The starting design is an 83-residue minibinder modelled against a bacterial arsenate reductase family protein.

Target sequence: MITVYGIKTCGSVRNALKFFKDHNIEVDFFDFKQKSPTASQIKDWTKKVDINILFNSKGTKYKTLNLKELNLDDNGKYEWLCKEPMLFKRPVIEYGDKLVVAWDEEEYKKTFL

Starting binder: SLRENAEDRINEILDKHPEVKVSDEQVEELADKLASLYRTTGKKTVSATFIDENGNKYKLEAEFEIWEGIPFVSKIKLIKLNQ

Predicted structure:
């Protein structure tokens, strides 16, 4: 089972969804605009990838919340991701025990094909 | 928005090229420029040049696609120019 987390208007998410569609790979979609991942789920993700890979320090939400001023450590980043899923790099993709973050065509070819 | 879409894609490719030093403000300007070029010209592939903080000249090439009625940046390239 492959689950894609993000926002359908995000370009990186659209690249990912089109990749799966073009290769006839069925996926579930979790829309950050409708609901947030649970704290437990996010904790599990941080066991699979470095939280700094998951945490988007370049996006609009990071800037508008002025998070740079907080000098967040890893626990602080975790707590913010639980409160504001728009701080994730997108997409986040669950594939069995694997977690794939962001769009990279060559990585997707190696992982999903 | 299309500008935010382009901005995200620019940041993704810059993460792969840490030797290229670009301010957040420059990234926002490049994203605006690429999105505007696509909207005004309708060309599938548009480009913008810039000079990074080290004085090196680069070109960003963005390819746009429409999928299910919504445009997005499908490909992006960073090309170092002679400068």
């Amino acid at each position: 089972m492959i689950t894609v987390y993000g926002i359908k208007t995000c370009g990186s998410v659209r690249n990912a969804l089109k990749f799966f569609k073009d290769h006839n790979i069925e996926v579930d979609f979790f829309d950050f605009k409708q609901k947030s991942p649970t704290a437990s789920q996010i904790k599990d993700w941080t066991k699979k990838v470095d939280i700094n890979i998951l945490f988007n320090s370049k996006g609009t939400k990071y800037k508008t919340l002025n998070l740079k001023e907080l000098n967040l450590d890893d626990n602080g980043k975790y707590e913010w991701l639980c409160k504001e899923p728009m701080l994730f790099k997108r997409p986040v993709i669950e594939y069995g025990d694997k977690l794939v973050v962001a769009w990279d065509e060559e990585e997707y070819k190696k992982t999903f094909l | 928005s299309l500008r935010e879409n382009a901005e995200d894609r620019i940041n993704e490719i810059l993460d792969k090229h840490p030797e290229v030093k670009v301010s957040d403000e420059q990234v926002e300007e490049l994203a605006d420029k690429l999105a505007s070029l696509y909207r005004t010209t309708g060309k599938k592939t548009v480009s913008a040049t810039f000079i990074d903080e080290n004085g090196n000249k680069y070109k960003l090439e963005a390819e746009f696609e429409i999928w299910e009625g919504i445009p997005f940046v499908s490909k992006i390239k960073l090309i170092k120019l002679n400068q």

All the structures and outcomes here are computed predictions, and none comes from an experiment.

The binder lays its first helix across a largely basic surface. Its E7, D8 and K16 form salt bridges with target K63, R90 and D104, respectively, while N11 rests on target K58 and E12 hydrogen-bonds to target S12. From the second helix, binder E28 also reaches target K63.

The binder's strands meet a neighbouring target helix. Binder W67, I70 and F72 gather around target R14, E65 pairs with target K18, and V73 makes a backbone hydrogen bond with target N15. Each mutant alters the working design, meaning the best binder so far.

Does N5R/E65G/V73T weaken the interaction with the target?

Prediction: Yes, greatly. The mutant has no reliable placement, so only the old contacts offer clues. E65G removes the acid paired with target K18 and puts flexible glycine in a strand. N5R brings a long, positive side chain to where asparagine just grazes target T9, C10 and G11. Either could hurt, as could V73T.

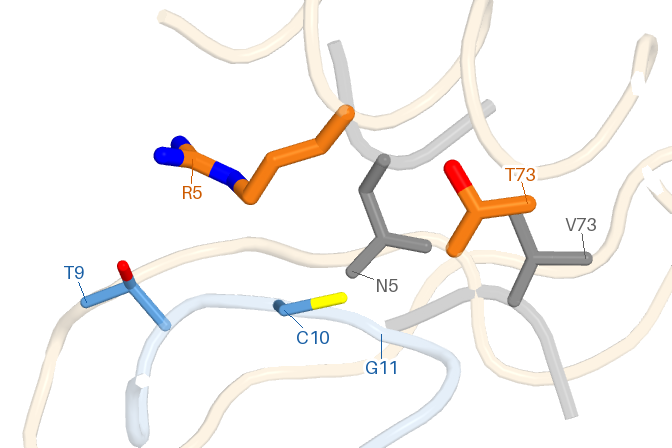
Binder N5R and V73T with target T9, C10 and G11, showing old side chains in gray, new ones in orange and target residues in blue. In every panel, a dashed line is a polar contact in that particular model; the discussion ignores those that don't recur across predictions.

E7M/E65D/E68H would impair recognition of the target. True?

Prediction: True, severely, and no convincing complex emerges. Methionine cannot keep binder E7's salt bridge to target K63, aspartate shortens the reach toward target K18, and histidine replaces a loop acid near target R14. Losing negative charge against this basic surface is a plausible cause.

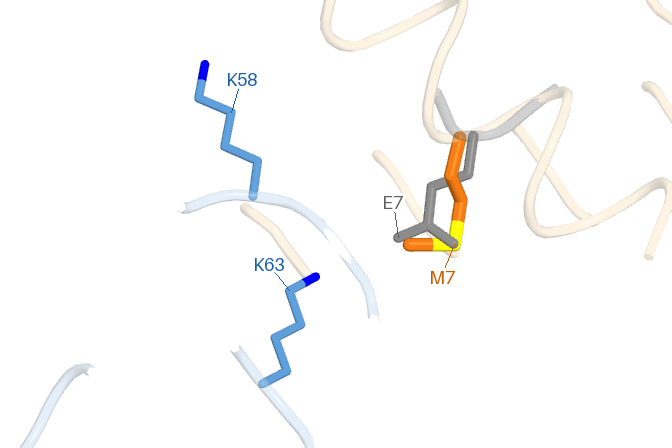
Binder E7M with target K58 and K63.

Does D15M/S36Y/F72Y show enhanced affinity over the working design?

Prediction: No, diminished, with the binding position uncertain. Beforehand, binder F72 lies against target G11, R14 and N15, D15 skims target K58 and K89, and S36 in the second helix has no lasting contact. The loss cannot be assigned to one substitution.

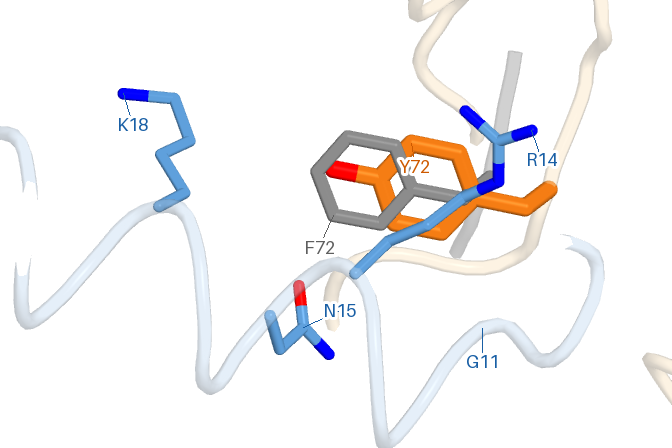
Binder F72Y with target G11, R14, N15 and K18.

Does E4Q/F72H weaken the interaction?

Prediction: Yes, it weakens, and the model cannot settle on a pose. E4Q neutralizes a first-helix acid at the edge of target T60. Histidine is smaller and more polar than phenylalanine, so it may cover target G11, R14 and N15 less well.

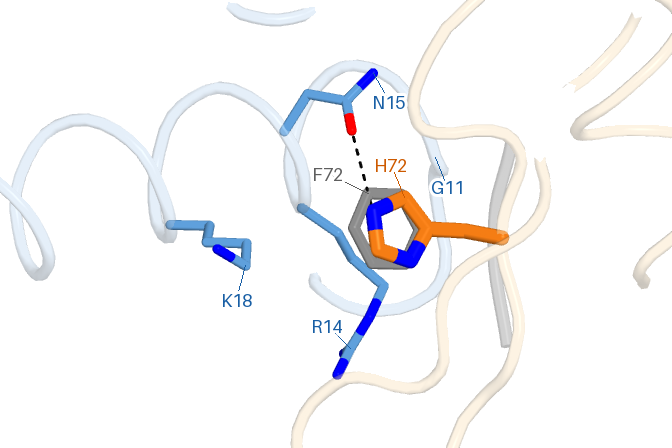
Binder F72H with target G11, R14, N15 and K18.

A62M/F72Y would impair recognition. True?

Prediction: Not true; recognition stays steady. Tyrosine covers the same target residues as phenylalanine, and binder position 62, in the second strand, stays off the interface. Binder D15 gains a salt bridge to target K89 as E65 loses its own to target K18. The starting design remains the working design.

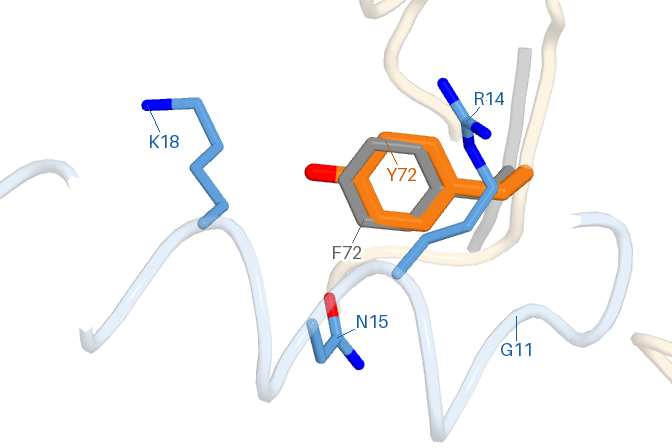
Binder F72Y beside target G11, R14, N15 and K18.

Does D15E/F72Y enhance affinity?

Prediction: No, it is comparable. The longer binder E15 reaches target K89, and Y72 hydrogen-bonds to target N15. Binder R9 and N11 add hydrogen bonds to target S12 and the K58 backbone, while V73 loses its bond to target N15. The new contacts bring no net gain, and neither substitution is kept.

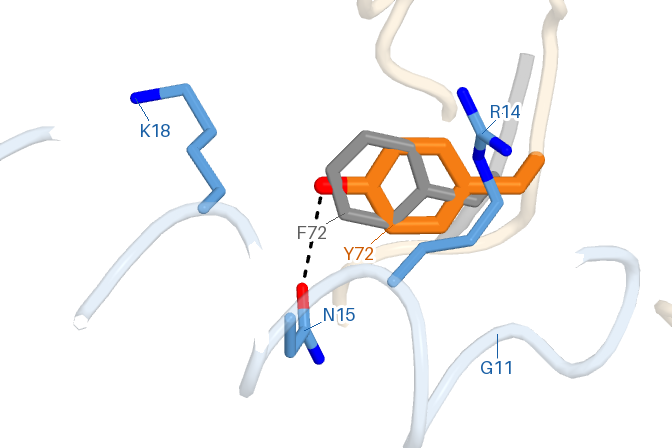
Binder F72Y among target G11, R14, N15 and K18.

Does N5Y/N11E/E65W weaken the interaction?

Prediction: Yes, and the mutant finds no dependable fit. An acid at binder position 11 might suit neighbouring target K58, but tryptophan gives up the charge pairing with target K18, and tyrosine may crowd the target's T9 to G11 stretch.

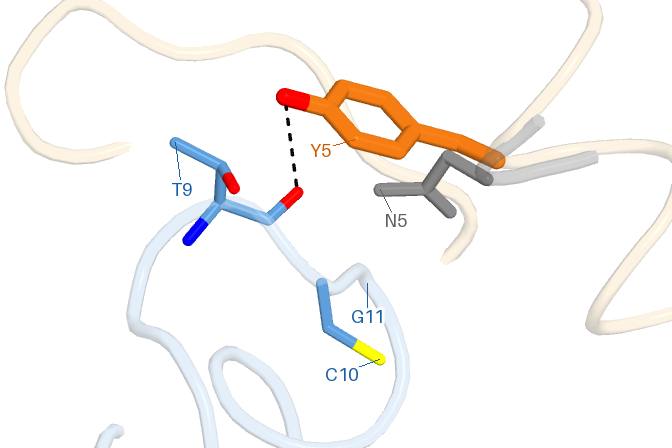
Binder N5Y with target T9, C10 and G11.

N5D/W67E/F72Y would impair recognition. True?

Prediction: Not true; recognition improves, and this becomes the working design. Where N5 hardly reaches the target, binder D5 nestles against target C10 and hydrogen-bonds to the G11 backbone, a typical role for aspartate's short carboxylate. Binder E67 trades tryptophan's broad contact with target R14, L17, K18 and K21 for packing and a salt bridge at R14. Binder Y72 stays on target G11 and R14.

In the first helix, E4 and E7 now engage target T60, and R9 bonds to target S12. The strands give up E65's bridge to target K18, I70's contact with target R14 and V73's bond to target N15. Since F72Y brings no gain in earlier combinations, the new acids are the likelier contributors, though neither is tested alone.

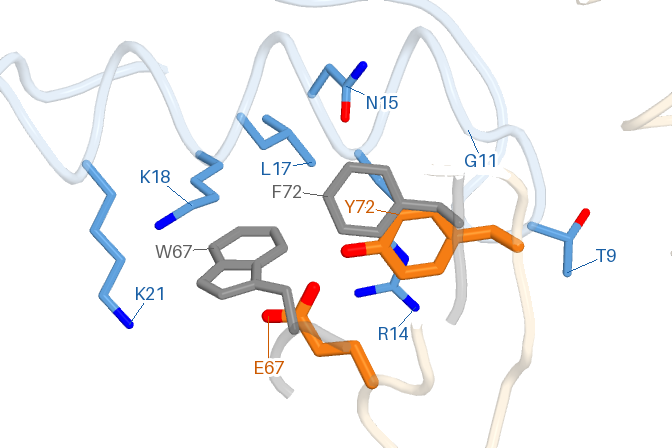
Binder F72Y and W67E with target G11, R14, N15, L17, K18 and K21.

Does E4L/E7Y enhance affinity over this new working design?

Prediction: No, it falls sharply, leaving no trustworthy pose. Both binder glutamates touch target T60, and E7 also pairs with target K63. Leucine and tyrosine are uncharged and probably a poor match for this polar patch.

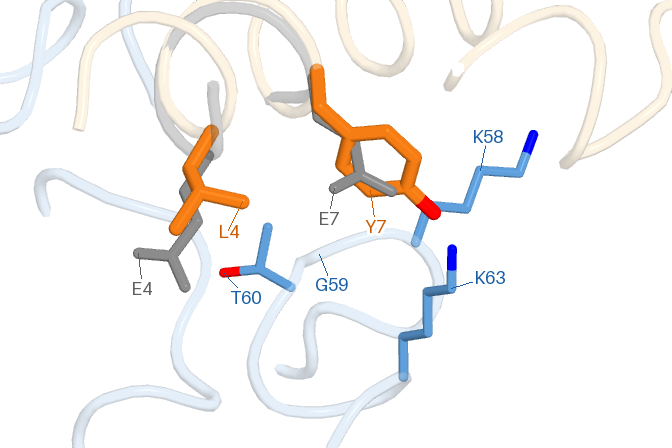
Binder E7Y and E4L with target K58, G59, T60 and K63.

Does D8L/E68L/I70N weaken the interaction?

Prediction: Yes, drastically. In the working design, binder D8 pairs with target R90, E68 pairs with target R14, and I70 leans on target T9. The mutant cannot be placed with confidence, but making the acids greasy and the greasy residue polar plausibly mismatches each site.

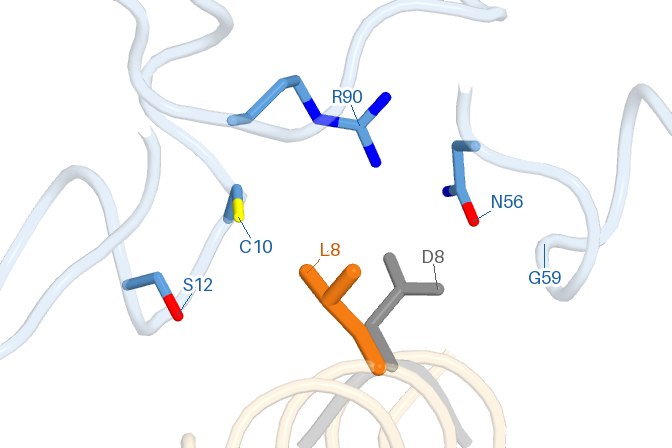
Binder D8L with target C10, S12, N56, G59 and R90.

R9N/K16R would impair recognition. True?

Prediction: True, by a wide margin, and the binding geometry is unresolved. Asparagine may be too short to reproduce binder R9's packing and hydrogen bond at target S12. K16R keeps the charge facing target D104 but changes its shape, so it may share the blame.

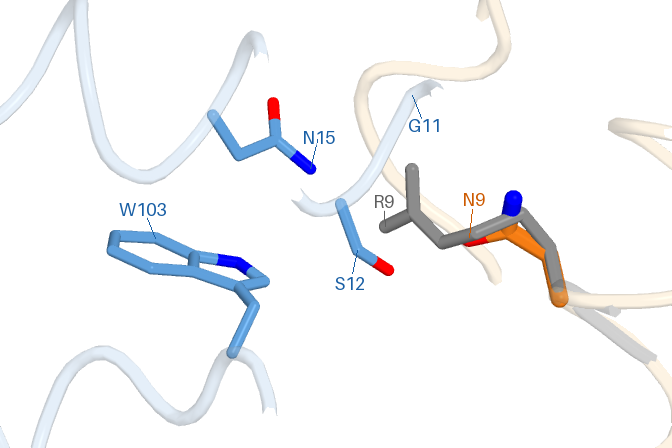
Binder R9N with target G11, S12, N15 and W103.

Does T49I/P71Q enhance affinity?

Prediction: Yes, and both substitutions join the working design. Neither strand position touches the target consistently, before or after, so contacts do not explain the gain. Isoleucine generally suits strands and proline disrupts them, so a steadier binder sheet is one possibility.

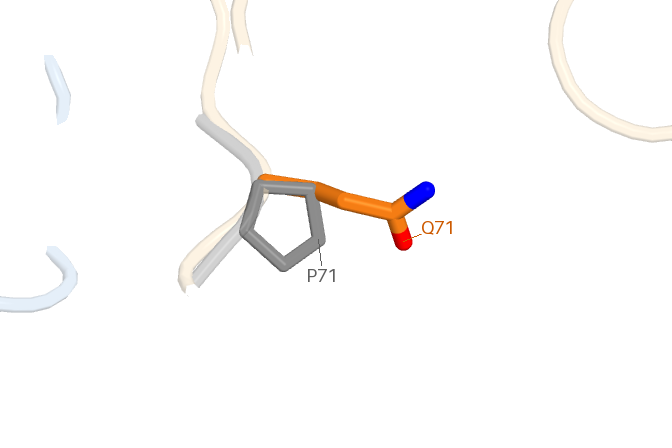
Binder P71Q, with no target residue close enough to draw.

Does E4D/R9G/E12S weaken the interaction?

Prediction: Yes, greatly. Binder D4 manages a hydrogen bond to target T60, but G9 loses arginine's bonds to target S12 and N15. Serine at binder position 12 lets go of target S12 and only brushes target W103. Binder D8 also loses its bridge to target R90, and N11 its bond to the target K58 backbone, suggesting that much of the helix sits less securely.

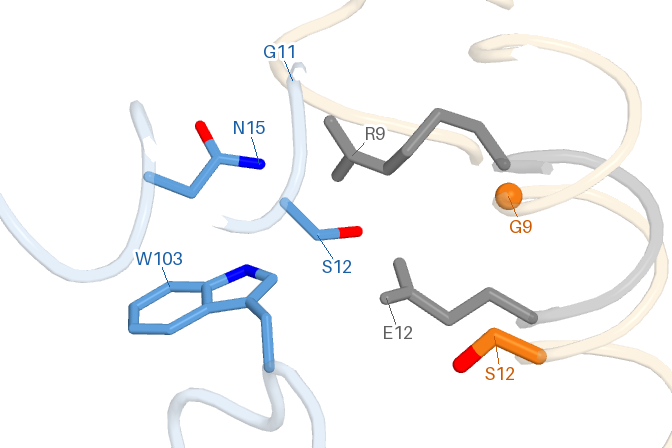
Binder R9G and E12S with target G11, S12, N15 and W103.

E29I/K43E/K57E would impair recognition. True?

Prediction: Not true; recognition is about the same. These positions, in the second helix, a loop and the second strand, stay clear of the target. Extra negative charge away from the interface seems to offer little, and the mutant is set aside.

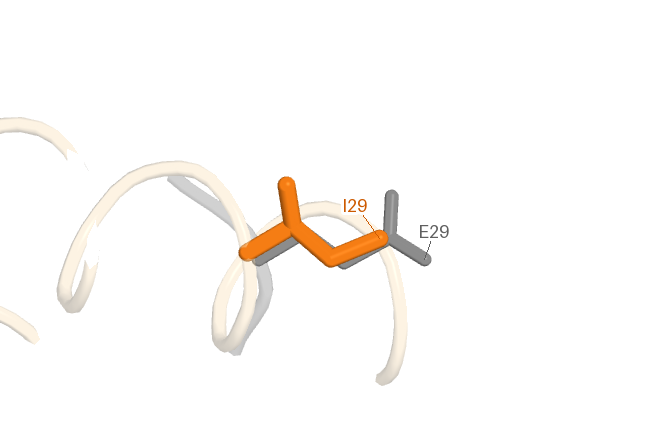
Binder E29I, with no target residue near enough to show.

Does E67D/E68D enhance affinity?

Prediction: No, it is diminished. Binder D67 keeps the salt bridge to target R14 and adds packing and a backbone hydrogen bond, but D68 almost loses touch with that arginine. Binder R9 also drops its bond to target N15. The charges are unchanged, which suggests that glutamate's extra reach matters in at least one of these positions.

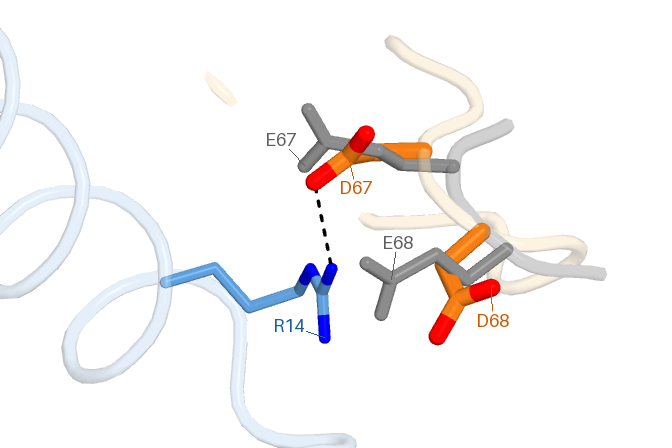
Binder E67D and E68D with target R14.

Does E7D/E67Q/I70V weaken the interaction?

Prediction: Yes, severely, although each substitution is conservative. Binder D7 still pairs with target K63. Q67 hydrogen-bonds to target R14 but cannot form a salt bridge, and V70 merely skims target K8 and T9, whereas isoleucine rests on T9 and R14. Binder R9 again loses target N15. Lost charge and looser packing may add up.

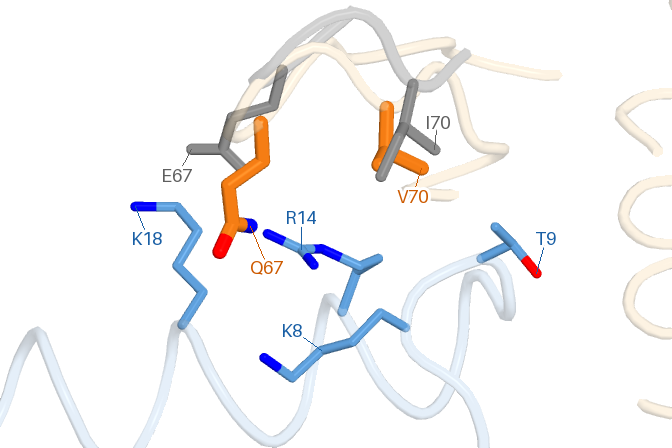
Binder I70V and E67Q with target K8, T9, R14 and K18.

Q26S/K57E/A62M would impair recognition. True?

Prediction: Not true; recognition improves, and all three are carried forward. None of these second-helix and second-strand positions holds a target contact, though binder E12 gains a hydrogen bond to the target W103 backbone. K57E and A62M each appear earlier in neutral mutants, so Q26S or the combination may be responsible, presumably indirectly.

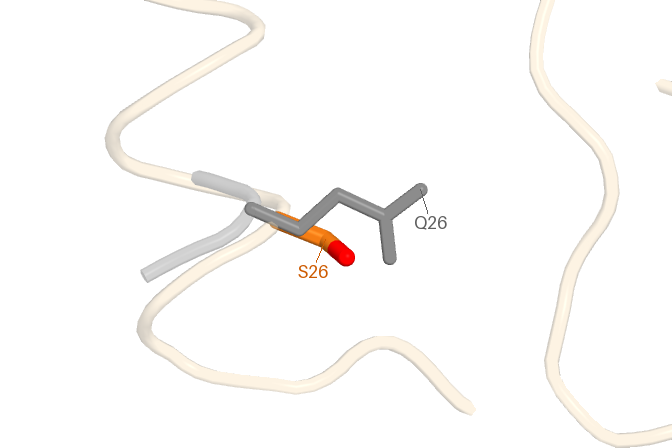
Binder Q26S, with no target residue within drawing range.

Does E12M/E28H/E68L enhance affinity?

Prediction: No, it is much diminished. Binder M12 lies against target W103 but forfeits glutamate's hydrogen bonds, while H28 and L68 lose the salt bridges to target K63 and R14. Binder D5, D8 and R9 also lose contacts with target C10, R90 and S12. New contacts from binder Y72 and V73 to target N15 apparently cannot compensate.

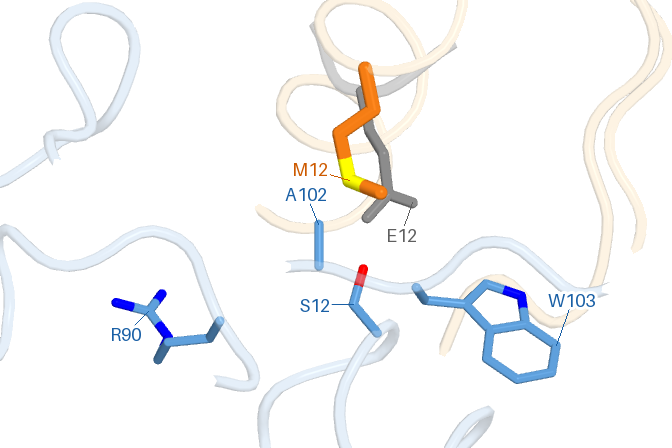
Binder E12M with target S12, R90, A102 and W103.

The best design overall is N5D/Q26S/T49I/K57E/A62M/W67E/P71Q/F72Y. It is predicted to be far better than the start, with a confidently modelled interface.

Final binder: SLREDAEDRINEILDKHPEVKVSDESVEELADKLASLYRTTGKKTVSAIFIDENGNEYKLEMEFEIEEGIQYVSKIKLIKLNQ

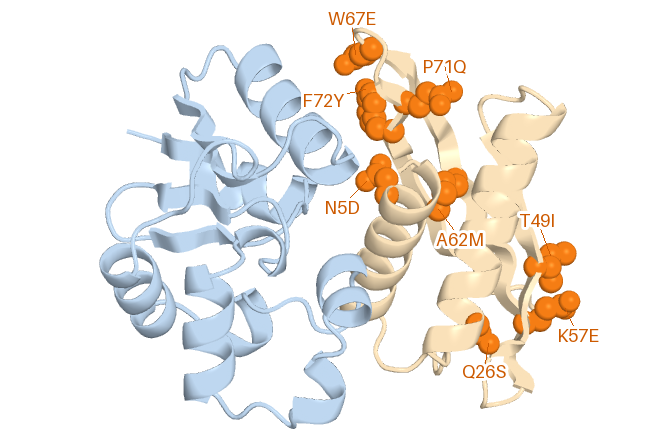
The whole final complex, with the target in pale blue, the binder in pale orange and side chains that differ from the start as orange spheres.

What does this target want from a binder? The predictions favor a polar first helix with well-placed acids: D5 at target C10 and G11, E7 at target K63 with support from second-helix E28, D8 at target R90, and D15 at target K58 and K89. Binder E4 and N11 rest on target T60 and K58. Long, charged side chains complete this face, with R9 at target S12 and N15, E12 at target S12 and the W103 backbone, and K16 at target D104.

On the sheet side, they favor glutamates at binder positions 67 and 68 around target R14, isoleucine at 70 against target T9, and tyrosine or phenylalanine at 72 over target G11 and R14. Binder S74 adds a backbone hydrogen bond with target N15. Substitutions away from the interface can help too, for reasons the contacts leave open.

The predictions disfavor swapping interface acids for uncharged or greasy residues, shortening the side chains that reach target S12 and R14, and putting bulky residues at binder position 5. Because every mutant combines substitutions, these patterns are better supported than the verdict on any single residue.